# Side-chain chemistry of a minibinder against a Desulfonatronum structural protein

A site built from both loops and helices poses a mixed chemical problem. Its nonpolar side chains need cover, while its exposed backbone and charged groups need partners to replace the water that a binder displaces. The target here is a structural protein from Desulfonatronum sp. SC1, possibly a single domain of it, and the binder has 93 residues. All structures and effects described come from structure prediction, and no binding has been measured.

Target sequence: MHQNNTDGIFEQFSTFEYGLRAMIKQVKTDIDKGHNSIAKLISKYAPSKENTTENYIKYVAAQTGIDRNAGLVSTKTALRNLIKAMVRFENGQNYPVSDKQFEEAYKLL

Starting binder: NYVLKPRKKGGKFRFFIVPDMSIFEAAKEFIKKVKSMKDPKEIKKLIKERLSKFSKEDRKNILRIAEVYVEEVFKDEKHRNLVEKVIDELMNQ

Structure prediction before any mutation:
């Protein structure tokens, strides 16, 4: 993992692609550990604000076309679609992850 | 763009994309001042003044980053909860 230390609170990644690689690795690991549906995965990531959690699950399911309770396998295609949806939900529409950016990050795994 | 991640292991997906480091620095700066403040009206006023030069989307990102700092650096639970409430109110405006 390629990181710079900005302070004791946050880590900054040296490139966008290394940051995206870290995102992919985290989601893949969590799916492989048993958080293997959109509902399970998002509930792990956003457990506190119940309306926010529900909205997040609905958003990701709609964006990916995957049923919220369907079993996930951490394929490249699943990870790409999940990461793009999750980043857009978390960071807004002005910071999309392109397919090219995902491909570059995936090569770094 | 830049990617930032809180250092604390929490199992959460907490990756922040910012177009420029000024967004990150704005959150750090006002949290340093807020740490010594106890009046929610004064805290809200300070934060609104510091965010006035940023777009609505950037303000949201700054506030989300500030929440991480509040979680990590505020020791007193009542003070932490008060500041978290102010930040949450500002994000919903």
């Amino acid at each position: 993992m390629h990181q710079n230390n900005t302070d004791g609170i946050f880590e900054q990644f040296s490139t966008f692609e290394y940051g995206l690689r870290a995102m992919i690795k985290q989601v893949k690991t969590d799916i492989d550990k048993g958080h293997n549906s959109i509902a399970k995965l998002i509930s792990k990531y956003a457990p506190s604000k119940e309306n926010t959690t529900e909205n997040y699950i609905k958003y990701v399911a709609a964006q990916t076309g995957i049923d919220r309770n369907a079993g996930l396998v951490s394929t490249k295609t699943a990870l790409r679609n999940l990461i793009k949806a999750m980043v857009r939900f978390e960071n807004g529409q002005n910071y999309p992850v392109s397919d090219k950016q995902f491909e570059e990050a995936y090569k770094l795994l | 763009n830049y990617v930032l991640k809180p250092r604390k292991k929490g199992g959460k997906f907490r990756f922040f994309i910012v177009p420029d480091m000024s967004i990150f620095e704005a959150a750090k700066e006002f949290i340093k001042k807020v740490k010594s403040m106890k009046d929610p009206k004064e805290i809200k006023k300070l934060i609104k003044e510091r965010l006035s030069k940023f777009s609505k989307e950037d303000r949201k990102n700054i506030l989300r980053i500030a929440e991480v700092y509040v979680e990590e650096v505020f020791k007193d639970e009542k003070h932490r909860n008060l500041v978290e409430k102010v930040i949450d109110e500002l994000m919903n405006q």

The binder presents two strands and their neighboring helices to the site. Each variant makes three swaps in the baseline, the best design up to that point. Swapped residues always belong to the binder, and the residues they contact belong to the target.

## The binder strands and the target loop around Phe10

Variant 1 makes L4F, R7K and P19R. Binder Leu4 rests on target Gln12 and Pro19 on Tyr95, while Arg7 lies along Gly8 to Glu11 and forms a salt bridge with the last. Against the baseline, predicted binding is worse. Phe4 adds contact with Phe10, but Arg19 only grazes Tyr95. Lys7 keeps the backbone bond to Ile9 and gives up the salt bridge, which passes to binder Lys5. These mixed changes point to no single cause.

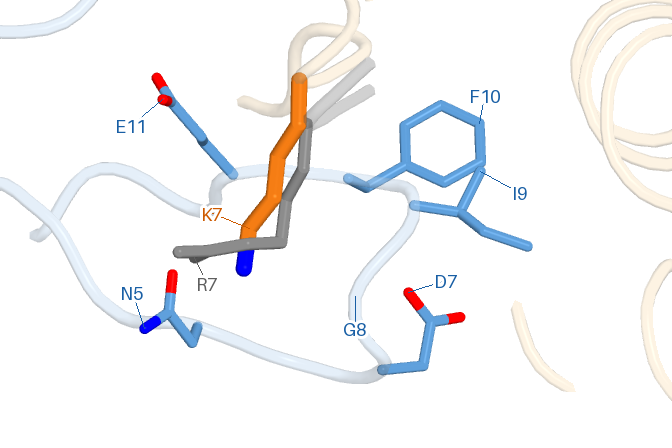
R7K beside target Asn5 and Asp7 to Glu11, with the old side chain in gray, the new one in orange and target residues in blue. The close-ups each come from a single predicted structure, whose polar contacts are dashed; the text counts only contacts that most of the models share.

Variant 2 carries L4V, N61R and Y69K. Binder Leu4 touches target Gln12, Asn61 hydrogen-bonds to Tyr95, and Tyr69 covers Ile9 and Phe10 while bonding to Asp7. Modelled binding is greatly diminished. No reliable pose emerges, so new contacts cannot be described. Replacing an aromatic cover with a charged chain may contribute.

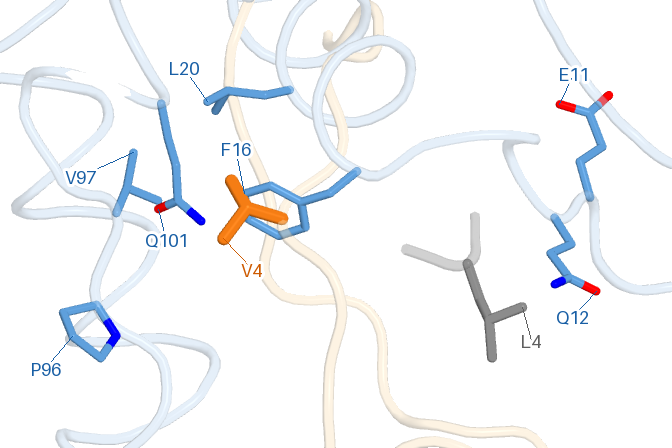
L4V laid onto the earlier design's pose, near target Glu11, Gln12 and Phe16.

Variant 3 introduces P6L, N61T and V68M. Binder Pro6 and Val68 both sit against target Phe10, and Asn61 bonds to Tyr95. The result is predicted to be a poorer binder than the baseline. Leu6 reaches Ile9 as well as Phe10, but Met68 and Thr61 hardly meet their partners. Larger side chains may fit poorly around the Phe10 ring.

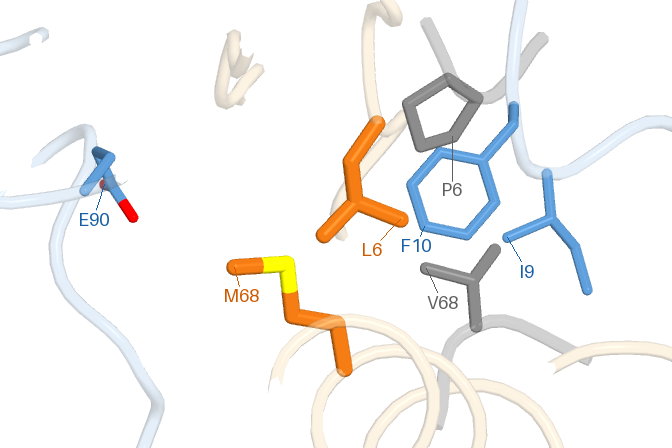
P6L and V68M with target Ile9, Phe10 and Glu90.

Variant 4 combines P6A, G10D and F13T. Binder Pro6 touches target Phe10, Gly10 has no steady partner, and Phe13 lies among Met23, Val27, Tyr45, Ile83, Met86 and Glu90. In the model, the swaps appear to boost binding greatly. Ala6 keeps Phe10, and Asp10 brushes Ser48. Thr13 gives up most of the ring's contacts, stays against Tyr45 and pairs its backbone with Lys44, while binder Lys12 and Arg14 gain contacts with Lys44 and Pro47. A smaller residue may let the strand settle along this edge, although no swap is tested alone. All three enter the baseline.

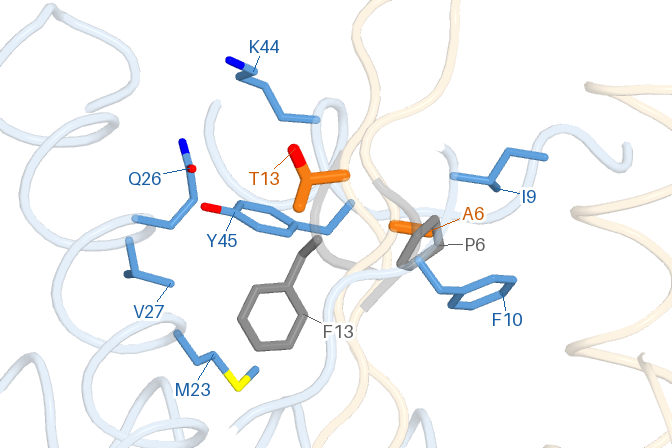
F13T and P6A with target Phe10, Met23, Val27, Lys44 and Tyr45.

## The patch around target Phe16 and the flanking binder helices

Variant 5 makes V3H, I17H and K28H. Binder Val3 contacts target Phe13, Phe16 and Gly19, and Lys28 grazes Asp7. Ile17 packs against Phe16 and Val87, with a backbone hydrogen bond to Asn91. Predicted binding is far worse than the baseline's. The complex cannot be placed with confidence, plausibly because two polar rings now face a nonpolar patch.

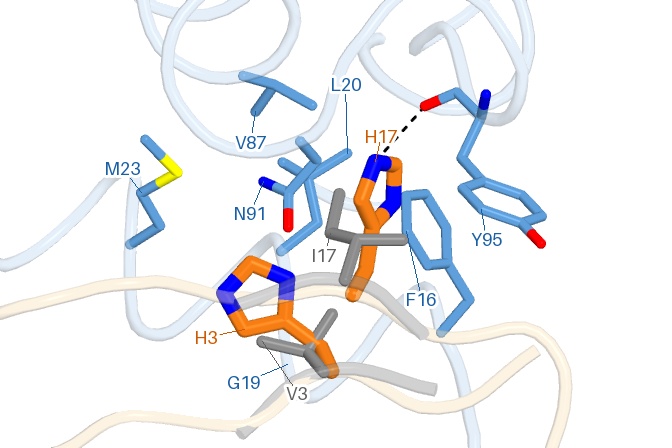
I17H and V3H with target Phe16, Gly19, Met23, Val87 and Asn91.

Variant 6 carries R7K, I17Q and V18A. Binder Arg7 now only skims target Ile9 and Gln26, Ile17 covers Phe16 and Val87, and Val18 has no lasting contact. Computed binding is sharply diminished. Lys7 and Ala18 contribute little at the interface. Gln17 keeps the bond to Asn91 and adds one to the Tyr95 backbone, but leaves Val87. An extra hydrogen bond may not repay the loss of close nonpolar packing.

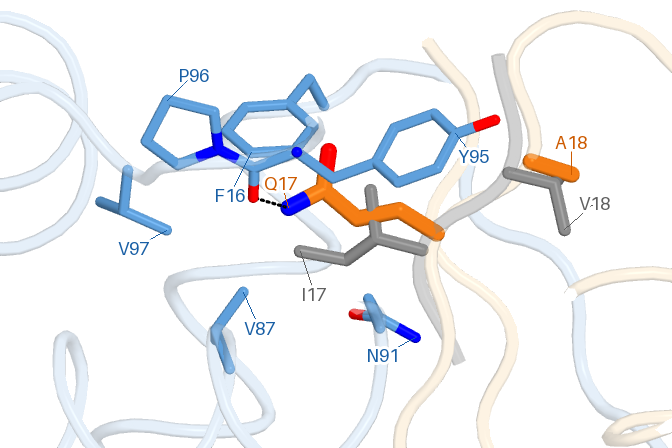
I17Q and V18A with target Phe16, Val87, Asn91 and Tyr95.

Variant 7 introduces I17L, F24L and E72K. Binder Ile17 sits on target Phe16 and Val87, Phe24 on Phe10 and Gln12, and Glu72 on Ile9. This is likely a far poorer binder than the baseline, according to the prediction. No dependable pose results. Leucine retains the nonpolar character of position 17, so isoleucine's strand-favoring branched shape may matter, though the charge reversal at 72 could also be responsible.

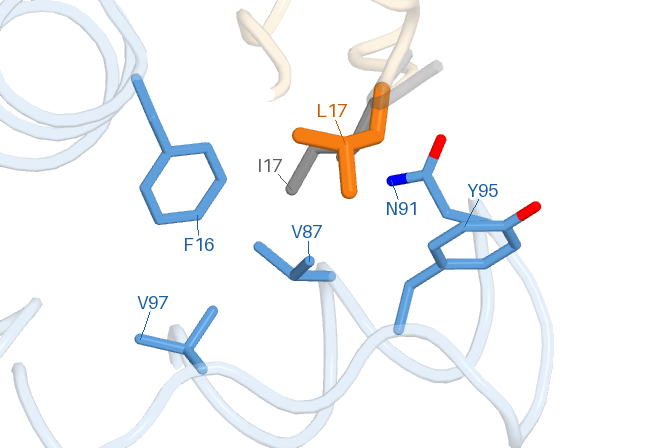
I17L with target Phe16, Val87, Asn91 and Tyr95.

Variant 8 combines M21P, F24L and Y69L. Binder Met21 touches target Gln12, Phe24 touches Phe10 and Gln12, and Tyr69 covers Ile9 and Phe10 while bonding to Asp7. The swaps appear neutral for modelled binding, and the baseline is retained. Pro21 barely reaches Gln12. Leu24 keeps Phe10, and Leu69 keeps Ile9 and Phe10 and adds Thr6, without the Asp7 bond. Nonpolar cover seems sufficient here, which also suggests that F24L alone does not account for variant 7.

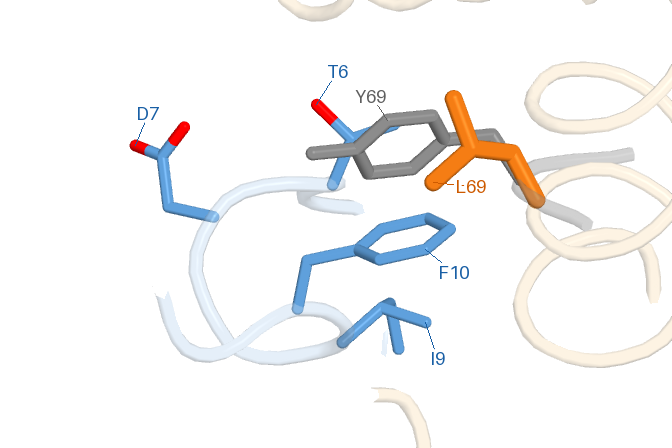
Y69L with target Thr6, Asp7, Ile9 and Phe10.

## The second binder strand and its neighbors

Variant 9 makes N1L, K12W and E72L. Binder Asn1 rests on target Phe16 and Glu72 on Ile9, while Lys12 lies against Lys44 and bonds to the Ala46 backbone. Binding is predicted to be far worse. Leu1 adds Tyr95 and Leu72 keeps Ile9. Trp12 spreads over Lys44, Tyr45 and Pro47 without the hydrogen bond, and binder Lys5 loses its bond to Gln26. The added nonpolar contact apparently does not make up for these polar losses.

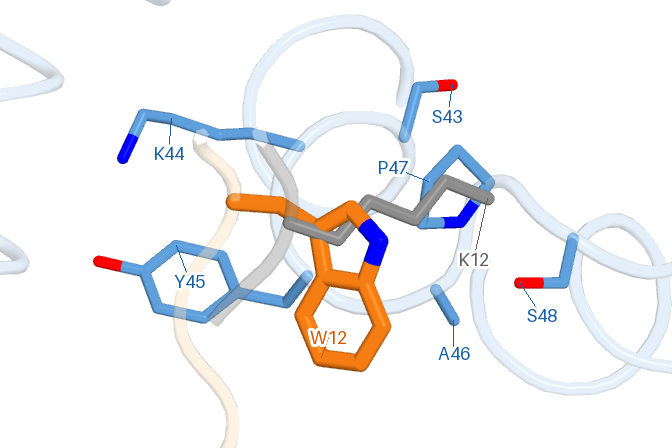
K12W beside target Ser43 to Ser48.

Variant 10 carries K5P, A6M and R14V. Binder Lys5 pairs its backbone with target Glu11, touches Phe13 and bonds to Gln26. Ala6 contacts Phe10, and Arg14 lies on Pro47 with a salt bridge to Glu90. Predicted binding is greatly diminished. The model finds no convincing pose. Proline lacks the amide hydrogen used in strand pairing and valine cannot form a salt bridge, so either could contribute.

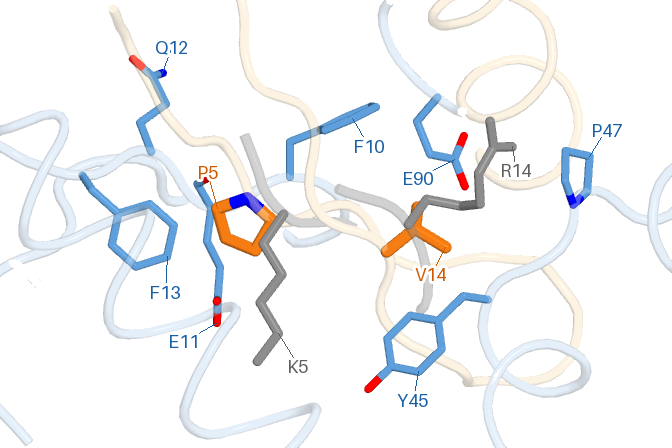
K5P and R14V laid onto the earlier design's pose, with target Glu11, Phe13, Pro47 and Glu90.

Variant 11 introduces P19K, K60Y and N61D. Binder Pro19 rests on target Tyr95, Asn61 now barely reaches that ring, and Lys60 has no steady partner. The prediction makes this a likely better binder than the baseline. The swapped positions keep much the same contacts, so these do not explain the gain. It may be indirect, since binder Ile17 now packs against Asn91 and Arg64 bonds to it, although Asp58 loses its bond to Tyr95. All three swaps are carried forward.

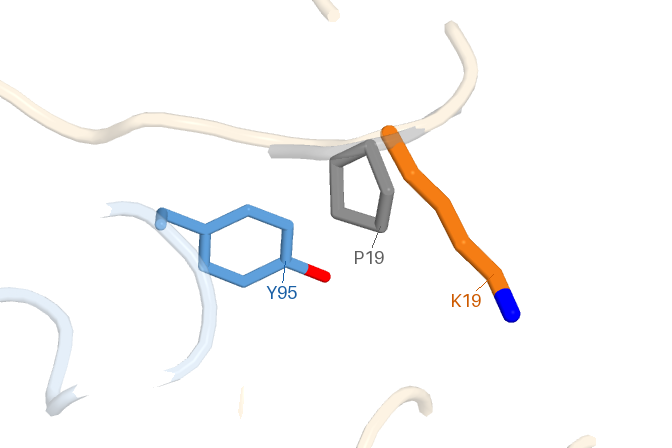
P19K beside target Tyr95.

Variant 12 combines F15W, E57Q and R64K. Binder Phe15 lies against target Ala22, Met23, Gln26 and Tyr45, Glu57 grazes Asn94, and Arg64 bonds to Asn91 and the Glu90 backbone. The swaps appear to compromise computed binding severely. Trp15 adds target Phe13 and Gln57 bonds to Asn94, but Lys64 loses Asn91 and binder Lys5 loses Gln26. The larger ring may crowd Gln26, and lysine may be unable to span both of arginine's partners.

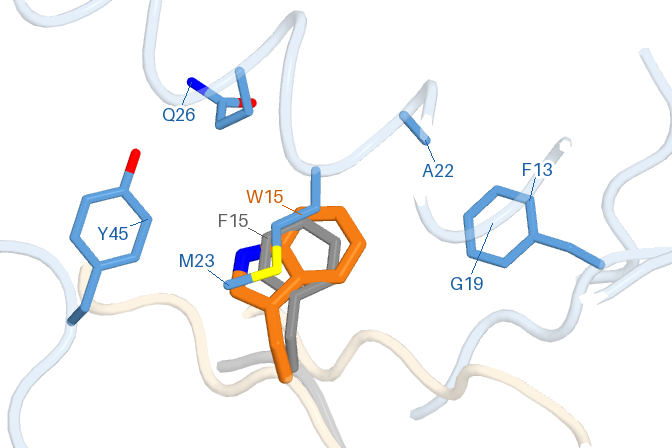
F15W with target Phe13, Ala22, Met23, Gln26 and Tyr45.

Variant 13 makes R14A, Y69L and M91H. Binder Arg14 contacts target Pro47 and Glu90, Tyr69 contacts Asp7, Ile9 and Phe10, and Met91 skims Lys49. Modelled binding is worse than the baseline's. Ala14 only brushes Ala46, Leu69 retains Ile9 and Phe10, and His91 grazes Glu50. Polar links to Ser48, Lys49 and Asn91 also disappear. Because Y69L is tolerated in variant 8, the missing Glu90 salt bridge is a likelier cause.

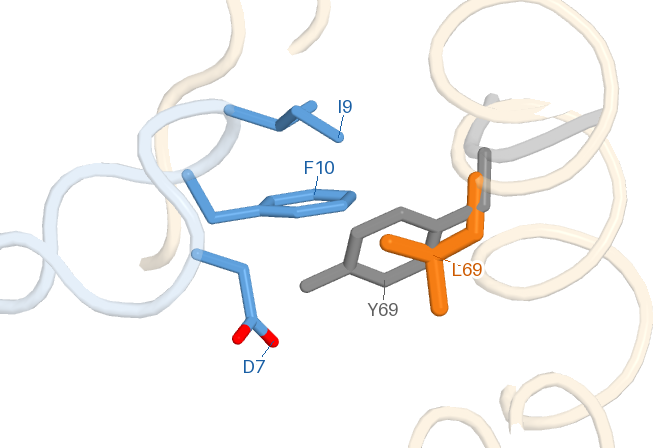
Y69L with target Asp7, Ile9 and Phe10.

## Both binder strands and the edge around target Lys44

Variant 14 carries V3I, K12E and M91I. Binder Val3 contacts target Phe13, Phe16 and Gly19, Lys12 lies along Lys44, and Met91 skims Lys49. Predicted binding is strongly diminished. Ile3 trades target Phe13 for Leu20, and Ile91 has no steady partner. Glu12 scarcely touches Lys44 despite its opposite charge, and bonds to Ser48 and Asn91 are lost elsewhere. Side-chain reach may matter more at position 12 than simple charge matching.

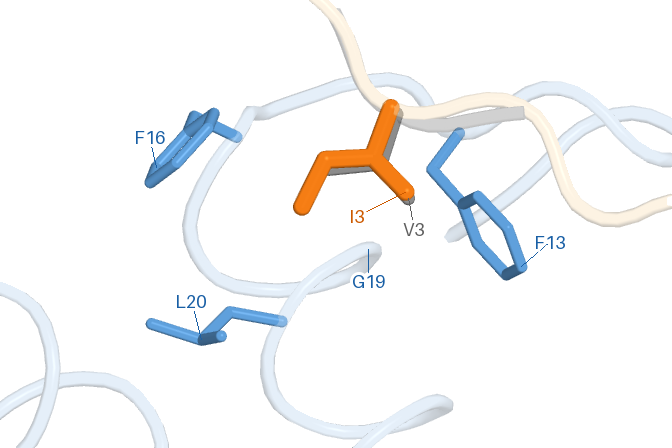
V3I with target Phe13, Phe16, Gly19 and Leu20.

Variant 15 introduces K8A, T13V and F24N. Binder Lys8 bonds to target Ser48, and Phe24 covers Phe10 and Gln12. Thr13 touches Tyr45 and holds Lys44 through backbone pairing and a further hydrogen bond. The variant is expected to be a much poorer binder. Ala8 loses its partner, Val13 keeps the pairing but not the extra bond, and Asn24 barely meets Phe10. Each swap removes an interaction, so the cost may be shared.

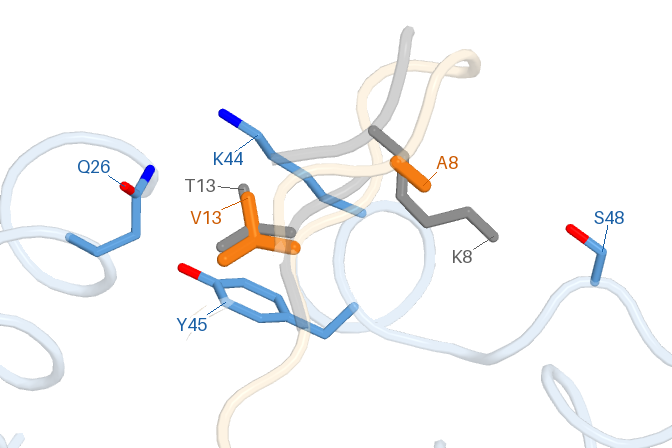
T13V and K8A with target Gln26, Lys44, Tyr45 and Ser48.

Variant 16 combines L4I, M21I and K28H. Binder Leu4 contacts target Phe10 and Gln12, Met21 contacts Gln12, and Lys28 grazes Asp7. These swaps appear to compromise predicted binding. Both isoleucines keep the old partners, and His28 bonds to Asn5. However, binder Phe16 leaves Phe10 and Tyr69 leaves Asp7, which suggests a less snug fit around the target loop.

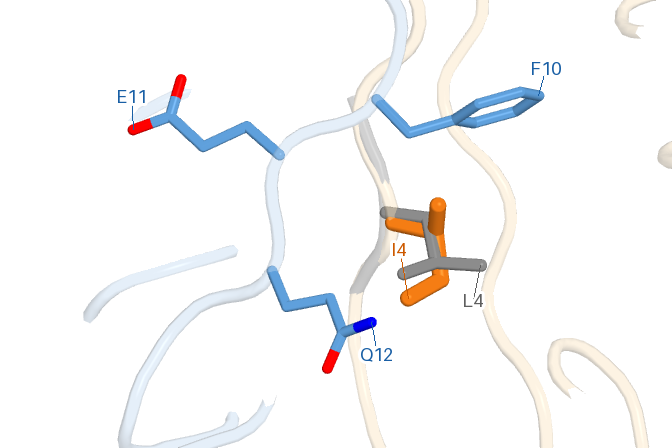
L4I with target Phe10, Glu11 and Gln12.

Variant 17 makes K12E, R14K and K19L. Binder Lys12 lies on target Lys44, Arg14 on Pro47 with its salt bridge to Glu90, and Lys19 on Tyr95. Computed binding is far worse than the baseline's. With no trustworthy pose, the cause is uncertain, although K12E also accompanies the large predicted loss in variant 14.

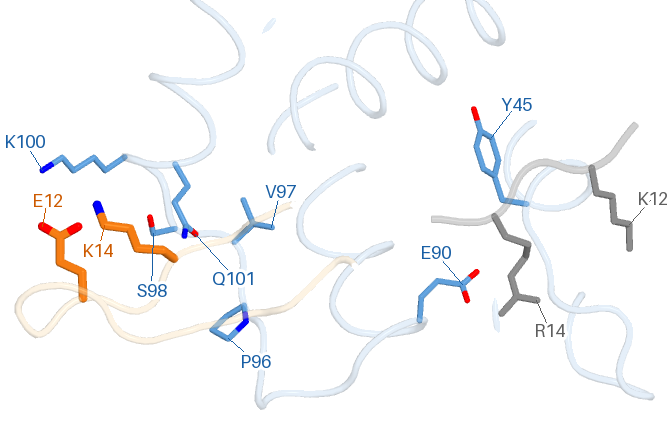
R14K and K12E laid onto the earlier design's pose, with target Tyr45 and Glu90 among the residues drawn.

Variant 18 carries K5Y, K12V and M91W. Binder Lys5 holds target Glu11 by backbone pairing and a salt bridge, touches Phe13 and bonds to Gln26. Lys12 contacts Lys44, and Met91 skims Lys49. Modelled binding is greatly diminished, and no pose is well defined. Tyrosine cannot replace the charge that meets Glu11, which is one plausible cause.

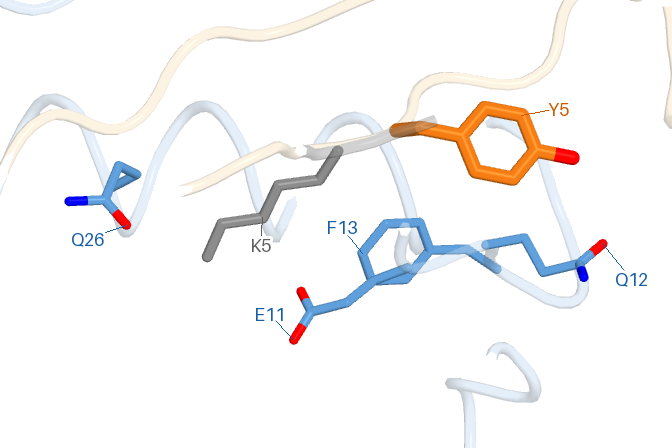
K5Y laid onto the earlier design's pose, with target Glu11, Gln12, Phe13 and Gln26.

Variant 19 introduces K5F, K12H and R14K. Binder Lys5 links target Glu11 and Gln26, Lys12 rests on Lys44, and Arg14 spans Pro47 and Glu90. This is predicted to be a far poorer binder than the baseline. The placement is again uncertain. Phenylalanine offers neither of Lys5's polar side-chain bonds, and lysine at 14 may not reproduce arginine's geometry.

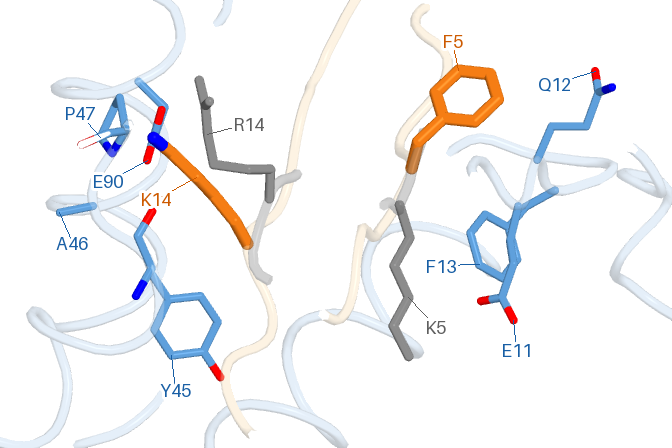
K5F and R14K laid onto the earlier design's pose, with target Glu11, Phe13, Pro47 and Glu90.

## The complete interface

The best design is variant 11, which carries P6A, G10D, F13T, P19K, K60Y and N61D. It is predicted to bind far better than the starting design, with a confidently modelled interface.

Final binder: NYVLKARKKDGKTRFFIVKDMSIFEAAKEFIKKVKSMKDPKEIKKLIKERLSKFSKEDRYDILRIAEVYVEEVFKDEKHRNLVEKVIDELMNQ

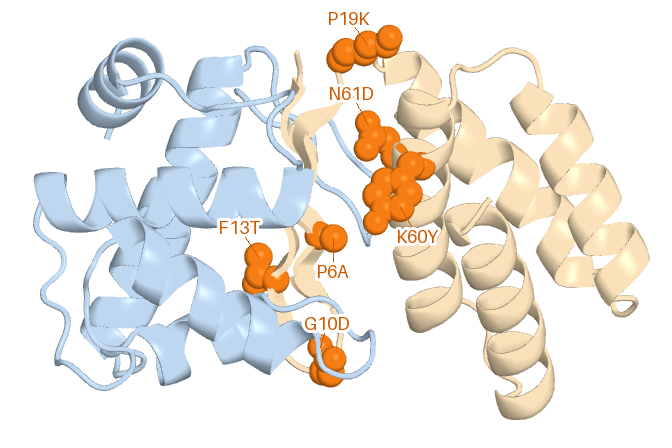
The whole final complex, with the target in pale blue, the binder in pale orange and side chains that differ from the start as orange spheres.

Since swaps always come in groups, preferences at single positions remain inferences. The predictions favor two binder strands anchored by backbone pairing, at position 5 with target Glu11 and at position 13 with target Lys44. Position 13 appears to suit a small, hydroxyl-bearing threonine. Long basic side chains supply the main polar links: binder Lys5 to Glu11 and Gln26, Lys8 to Ser48, Arg14 to Glu90, and Arg64 to Glu90 and Asn91. Binder Lys12 lies along target Lys44.

The favored nonpolar contacts are closely fitted. Binder Val3 and Ile17 cover target Phe16, and Phe15 sits against Ala22, Met23 and Tyr45. Target Phe10 is enclosed by a small Ala6 and hydrophobic residues that include positions 4, 24, 68 and 69, with leucine tolerated at 24 and 69 in one variant.

The predictions argue against replacing binder Lys5, Lys12, Arg14 or Ile17, since every variant that does so fares worse. They also discourage polar residues over the nonpolar patches, and bulkier side chains that add contact at the expense of existing hydrogen bonds.